Interviewer: How can an antibody grip a surface where oily side chains sit among charges and exposed backbone? That is the problem at this site on the ribonuclease P protein component from a Spirochaetaceae bacterium.

The target is: MRRSLTRHERLRGRQDIENVFHRGSAYRCRGLAMKCSENGLTWSRVLVVSPRSVGKAVRRNRLRRIGKEIFRTIKYAVCDGYDFVFVVYPGDYSFGARRQQFIRVLSDANLLTIL

The starting Fv is: VH: QVQLPESGPRLVKPSETLSLTCSVSGESDFDGRSAATWIRQHPGKGLEWIGNIVPPDLIGYSPSLKTRLTISIDTSKNQFYLRLNSATAADTAVYYCARLTRIRNSSGFNVWVMGVWGQGTTVTVSS VL: DIVMTQSPLSLPVTPGEPASISCRSSQSLDASNGLRRLDWYLQKPGQSPQLLIYLASNRFSGVPDRFSGSGSGTYFTLKISRVEAEDVGVYYCMQSLQTPHTFGQGTKVEIK

The predicted pose of the binder on its target:
Amino acid sequence: MRRSLTRHERLRGRQDIENVFHRGSAYRCRGLAMKCSENGLTWSRVLVVSPRSVGKAVRRNRLRRIGKEIFRTIKYAVCDGYDFVFVVYPGDYSFGARRQQFIRVLSDANLLTIL
Amino acid sequence: QVQLPESGPRLVKPSETLSLTCSVSGESDFDGRSAATWIRQHPGKGLEWIGNIVPPDLIGYSPSLKTRLTISIDTSKNQFYLRLNSATAADTAVYYCARLTRIRNSSGFNVWVMGVWGQGTTVTVSS
Amino acid sequence: DIVMTQSPLSLPVTPGEPASISCRSSQSLDASNGLRRLDWYLQKPGQSPQLLIYLASNRFSGVPDRFSGSGSGTYFTLKISRVEAEDVGVYYCMQSLQTPHTFGQGTKVEIK
């Protein structure tokens, strides 16, 4: 099974990102927000962002990296055909706790195909 | 291959914990690991989904059993475990373990199905 | 929970004749990505269940082409074009749209 995010799996286009923010369904828990929308493809795409209010770019980049790594570990169970935007908020969370945040919002959206 | 290591029926007393082990062998469709589902069938009745696990920690539980139920895995042994606490006569059933198989359908979507089932283990909860 | 209702519950058949089993769900099984989250299983006498059809209409590996599935929304059908003696057993539909995954009550197919 492929574990890394390919170019096809990255949500990159401005219009596609805008569509998720405008028309997407929203889910949240402490530490994480998610928006998702159907994309008409047979695979899903993801964008991970951190709030500008976090401050320094190094910290924001670390949050984005953590979020991308977590998504890579669960993508095999995520429904195909959706675009996702995850907003990773700062906080004193372990990698495992953040992984549970992702699982929580995806489960609330019924977008884990195994659960 | 999906196998339950126990052979033959089990007797469990009320209030005790029902514990089952499922061994999954053969090649997995992801990361060399297996995923599994637990299903039970009450005497003379149909099938009831209990829960599933994809290693290490993606677990779904039936809401009616969730407070008594633990599903887990030992990835080094490819063994899946079911623990159901506080057993009652209502838990008497044949318990199945099924391997979750990842399939690519004709439209290109990847989906999970219960493609390979174990032989089942009869559990009787009685005093 | 999504309630799955099968009809008929008992289906006596003559070998060589067609058979049809229906499954109705209490809500649509069409996922927003276009997938139809309905599977069919057969439990032959004394055996574990086996997968026949996944996602409403796809035959699982090794399943004979006399089995076909169709339907969408809340109504699904499994058809056997020419029943064989080995096809006896209890047939179940199952939805995988949301947890708990739920089965129909079963349709017992037997030779008359």

Designer: Every structure and outcome here is a computer prediction, not a measurement. Numbering runs sequentially along each chain, and antibody residues are marked heavy or light.

Interviewer: What does heavy Ile59→Leu do in CDR-H2?

Designer: It is computed to be unfavorable. Both isomers only graze target Leu115, so the contacts don't explain the loss.

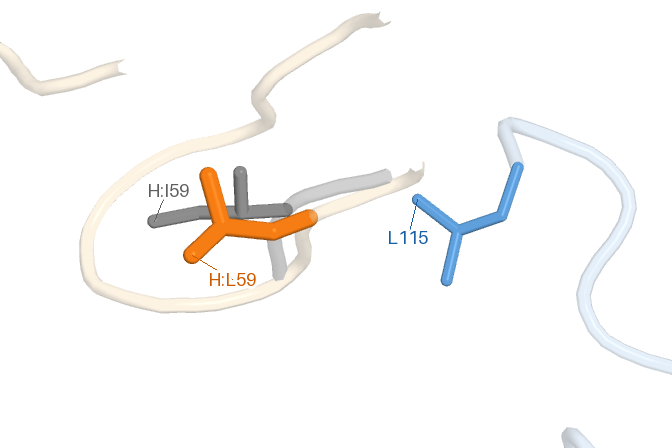
Heavy Ile59→Leu beside target Leu115, with the old side chain gray, the new orange and the target blue. Dashes in these pictures mark polar contacts in a single prediction; the text follows the consensus of the predictions, so the two can differ.

Interviewer: And heavy Phe109→Leu, in CDR-H3?

Designer: That variant is a poorer predicted binder. The ring rests against target Thr42 and Asp80, whereas leucine cannot be placed reliably. A shorter, branched chain may cover those loop residues less well.

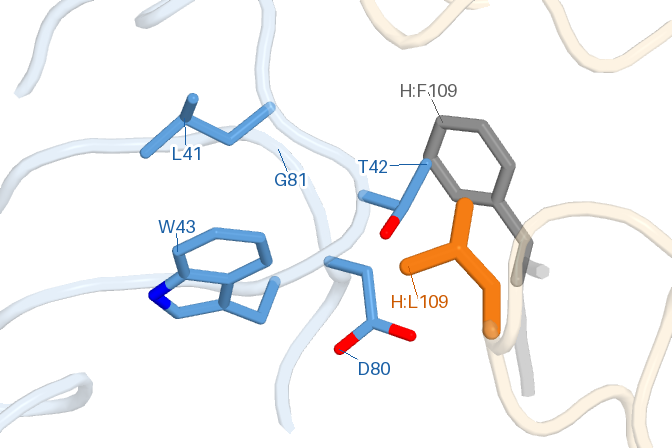
Heavy Phe109→Leu, overlaid on the earlier design's pose, near target Thr42 and Asp80.

Interviewer: What about heavy Arg102→Met in the same loop?

Designer: It is predicted to destabilize the complex. Arginine just brushes target Tyr76, and methionine's placement is uncertain, leaving the cause unclear.

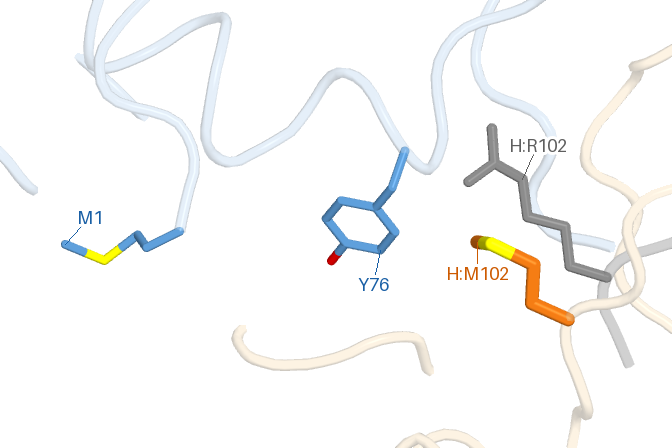
Heavy Arg102→Met with target Met1 and Tyr76.

Interviewer: Heavy Gly108→Lys, also in CDR-H3?

Designer: It is computed to be strongly unfavorable. Glycine lies at the edge of target Thr42, and lysine finds no dependable position. The loop may need glycine's small size or backbone freedom.

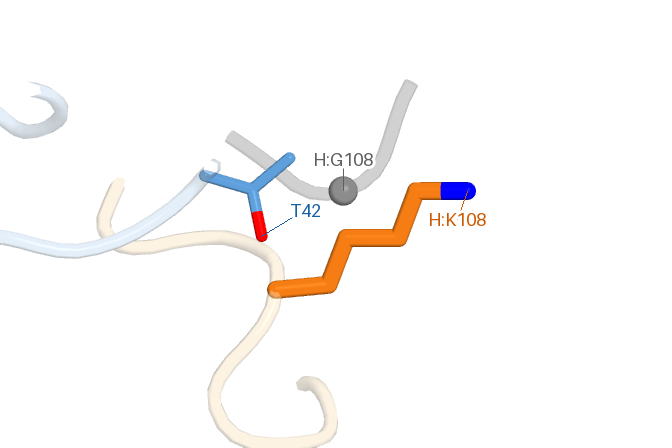
Heavy Gly108→Lys near target Thr42.

Interviewer: How does heavy Asn52→Asp fare in CDR-H2?

Designer: It gives a far poorer predicted binder, so the start remains the working design. Asparagine hydrogen-bonds to the backbone of target Ile114, while aspartate has no clear placement. Trading an amide that can donate hydrogen bonds for a negative charge probably suits that spot badly.

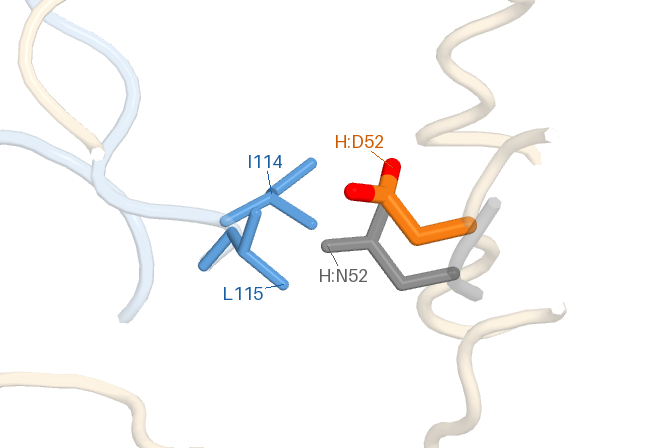
Heavy Asn52→Asp with target Ile114 and Leu115.

Interviewer: And heavy Pro55→Asp, further along that loop?

Designer: This edit is predicted to stabilize the complex and enters the working design. Proline hydrogen-bonds to target Tyr76 through its backbone. Aspartate also bonds to that tyrosine and adds a salt bridge to target Arg99, already paired with heavy Asp57. The charge pairing plausibly outweighs heavy Leu58 losing contact with the tyrosine.

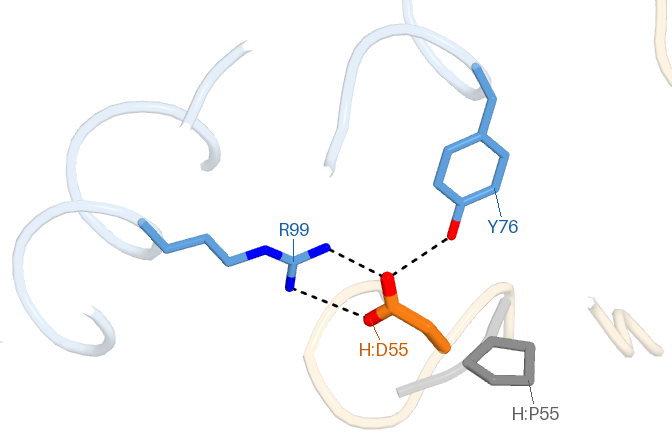
Heavy Pro55→Asp with target Tyr76 and Arg99.

Interviewer: What happens next door with heavy Val54→Trp?

Designer: Predicted binding hardly moves, so valine stays. Valine sits against target Tyr76 and Ile114, and tryptophan additionally reaches target Ala77. Heavy Arg102 gains contact with target Met1, but heavy Trp112 loses target Ile114, so the changes may cancel.

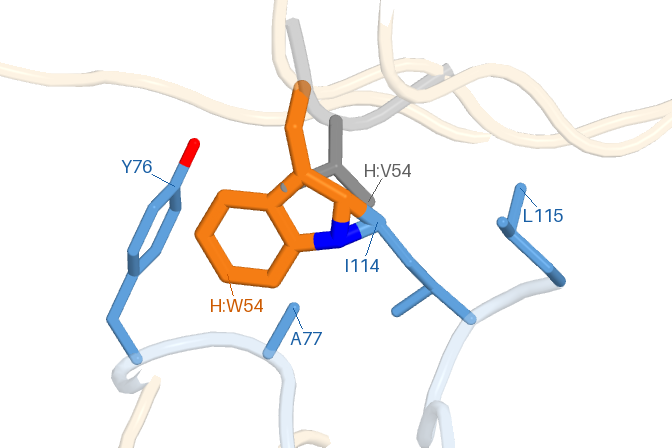
Heavy Val54→Trp among target Tyr76, Ala77, Ile114 and Leu115.

Interviewer: What of light Ser96→Asp, in CDR-L3?

Designer: It is computed to be neutral and is not kept. Serine has no consistent partner, and aspartate only skims target Ile114. Hydrogen bonds appear from heavy Arg33 to target Tyr76 and from heavy Trp112 to target Thr113, without evident benefit.

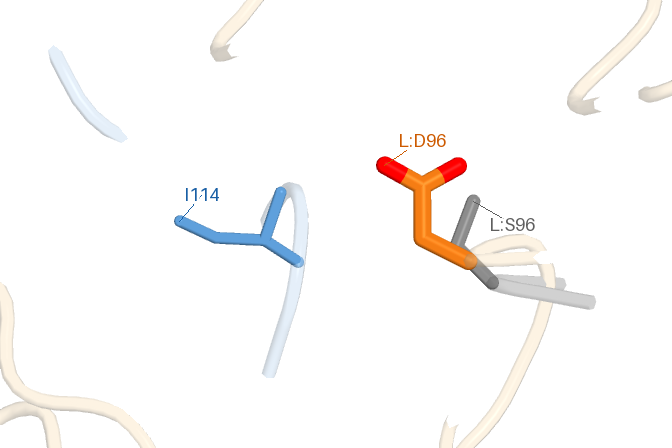
Light Ser96→Asp near target Ile114.

Interviewer: And heavy Leu58→Tyr, back in CDR-H2?

Designer: It is predicted to destabilize the complex greatly. Leucine nestles against target Ile103 and Leu115, but tyrosine's position is unresolved. This hydrophobic patch may lack room for a rigid ring with a polar tip.

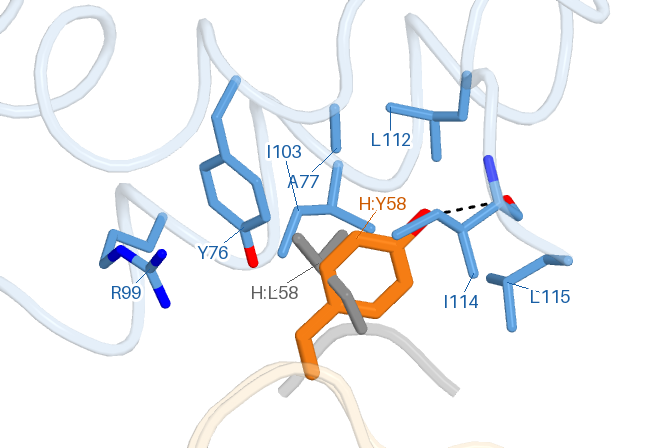
Heavy Leu58→Tyr amid target residues including Tyr76, Ile103 and Leu115.

Interviewer: How about heavy Asn52→Glu?

Designer: The variant is a poorer predicted binder. Glutamate lies against target Ile114 without asparagine's backbone hydrogen bond. Heavy Leu100, light Ser96 and light His101 gain contact with target Leu115, while light Thr99 loses it. Both acids fall short here, suggesting that the neutral amide matters.

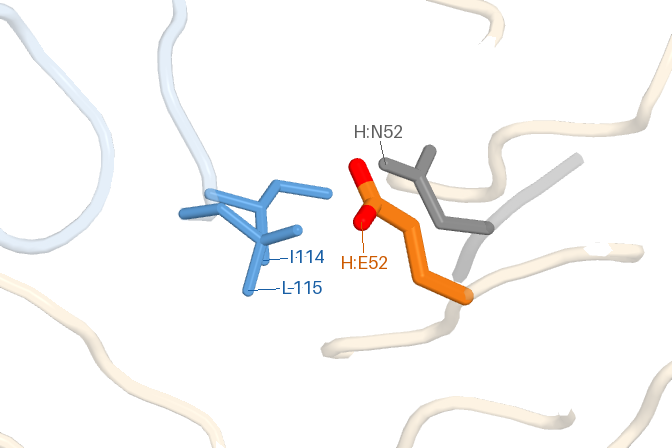
Heavy Asn52→Glu with target Ile114 and Leu115.

Interviewer: What does heavy Phe109→Met do?

Designer: It leaves predicted binding about level, and phenylalanine stays. Methionine covers target Thr42 and Asp80 as the ring does, and heavy Leu58 regains target Tyr76. Given leucine's earlier result, reach or shape may matter more than aromaticity.

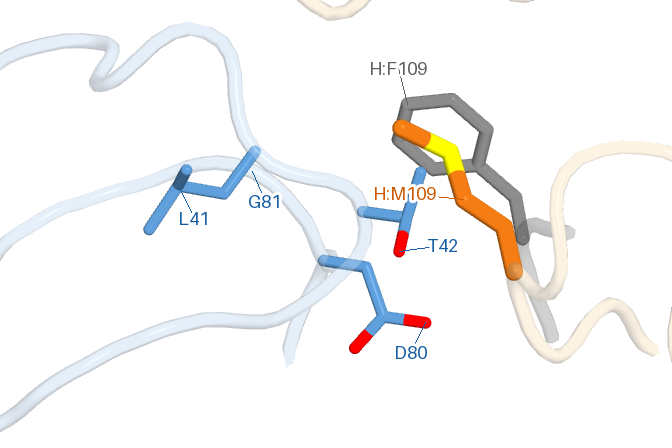
Heavy Phe109→Met with target Leu41, Thr42, Asp80 and Gly81.

Interviewer: And its neighbor, heavy Asn110→Arg?

Designer: The computed effect is negligible, so it is not adopted. Arginine keeps the backbone hydrogen bond to target Asp80 and adds a salt bridge with it, while heavy Asp31 pairs with target Arg3. Such pairs may only repay the cost of taking charges out of water.

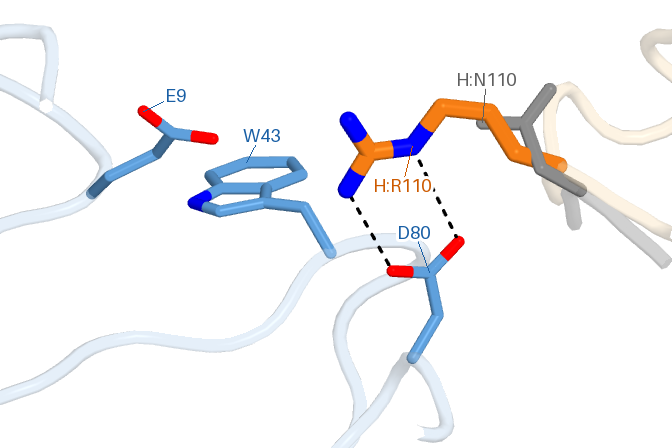
Heavy Asn110→Arg with target Glu9, Trp43 and Asp80.

Interviewer: What about heavy Val54→Leu?

Designer: It is computed to be favorable and joins the working design. Where valine meets target Tyr76 and Ile114, leucine meets target Tyr76, Ala77 and Leu115, and its backbone hydrogen-bonds to the tyrosine. Heavy Leu58 returns to that tyrosine, and heavy Arg102 bonds to its backbone in place of heavy Trp112, which now bonds to target Thr113. Light Asn33 loses its packing against target Tyr82. Since tryptophan brings no gain, fit seems more important than bulk.

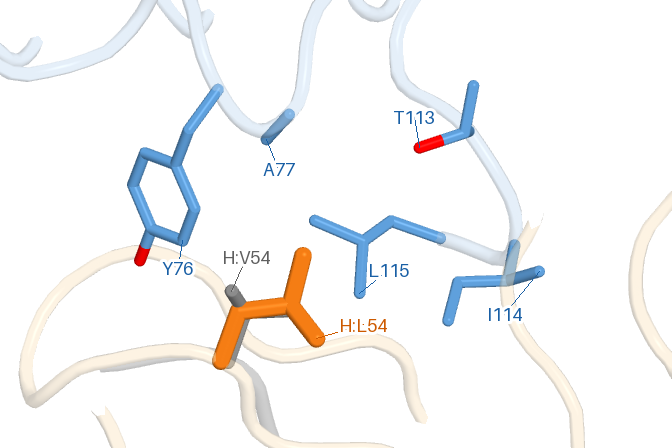
Heavy Val54→Leu among target Tyr76, Ala77, Thr113, Ile114 and Leu115.

Interviewer: And light Ala31→Gln, in CDR-L1?

Designer: Predicted stability is essentially unchanged, so alanine stays. Neither residue engages the target steadily. Hydrogen bonds from light Ser32 to target Tyr82 and from light Asn33 to the backbone of target Asp80 disappear at no apparent cost.

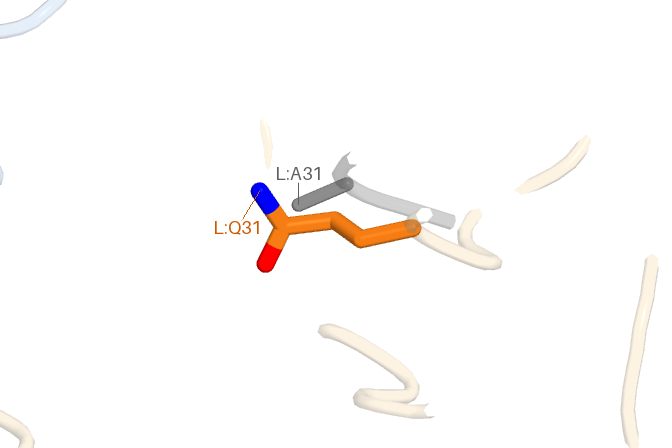
Light Ala31→Gln, with no target residue close enough to draw.

Interviewer: Which design comes out best overall?

Designer: The one carrying heavy Pro55→Asp and heavy Val54→Leu. It is a far better predicted binder than the start, though confidence in its modelled interface is only moderate.

Its sequence is: VH: QVQLPESGPRLVKPSETLSLTCSVSGESDFDGRSAATWIRQHPGKGLEWIGNILDPDLIGYSPSLKTRLTISIDTSKNQFYLRLNSATAADTAVYYCARLTRIRNSSGFNVWVMGVWGQGTTVTVSS VL: DIVMTQSPLSLPVTPGEPASISCRSSQSLDASNGLRRLDWYLQKPGQSPQLLIYLASNRFSGVPDRFSGSGSGTYFTLKISRVEAEDVGVYYCMQSLQTPHTFGQGTKVEIK

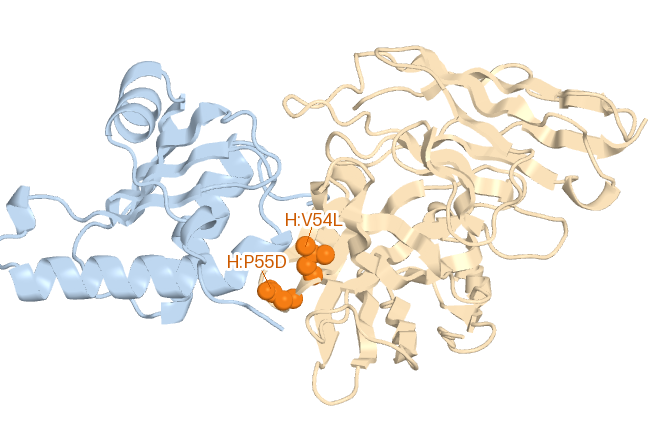
The whole final complex, target pale blue and binder pale orange, with side chains that differ from the start as orange spheres.

Interviewer: So what does this target want from a binder?

Designer: The predictions favor a heavy CDR-H2 with leucines at 54 and 58 against the hydrophobic surface around target Tyr76 and Leu115, aspartates at 55 and 57 facing target Arg99, and asparagine at 52 bonding to the backbone of target Ile114. In heavy CDR-H3, they favor keeping Arg102 and Gly108, with phenylalanine or methionine at 109 over target Thr42 and Asp80. Heavy Trp112 and the light loops supply further contacts, whose importance is less established.

They disfavor acids at heavy 52, tyrosine at heavy 58, methionine at heavy 102, lysine at heavy 108, and leucine at heavy 59 or 109. Extra bulk or another salt bridge does not by itself improve predicted binding.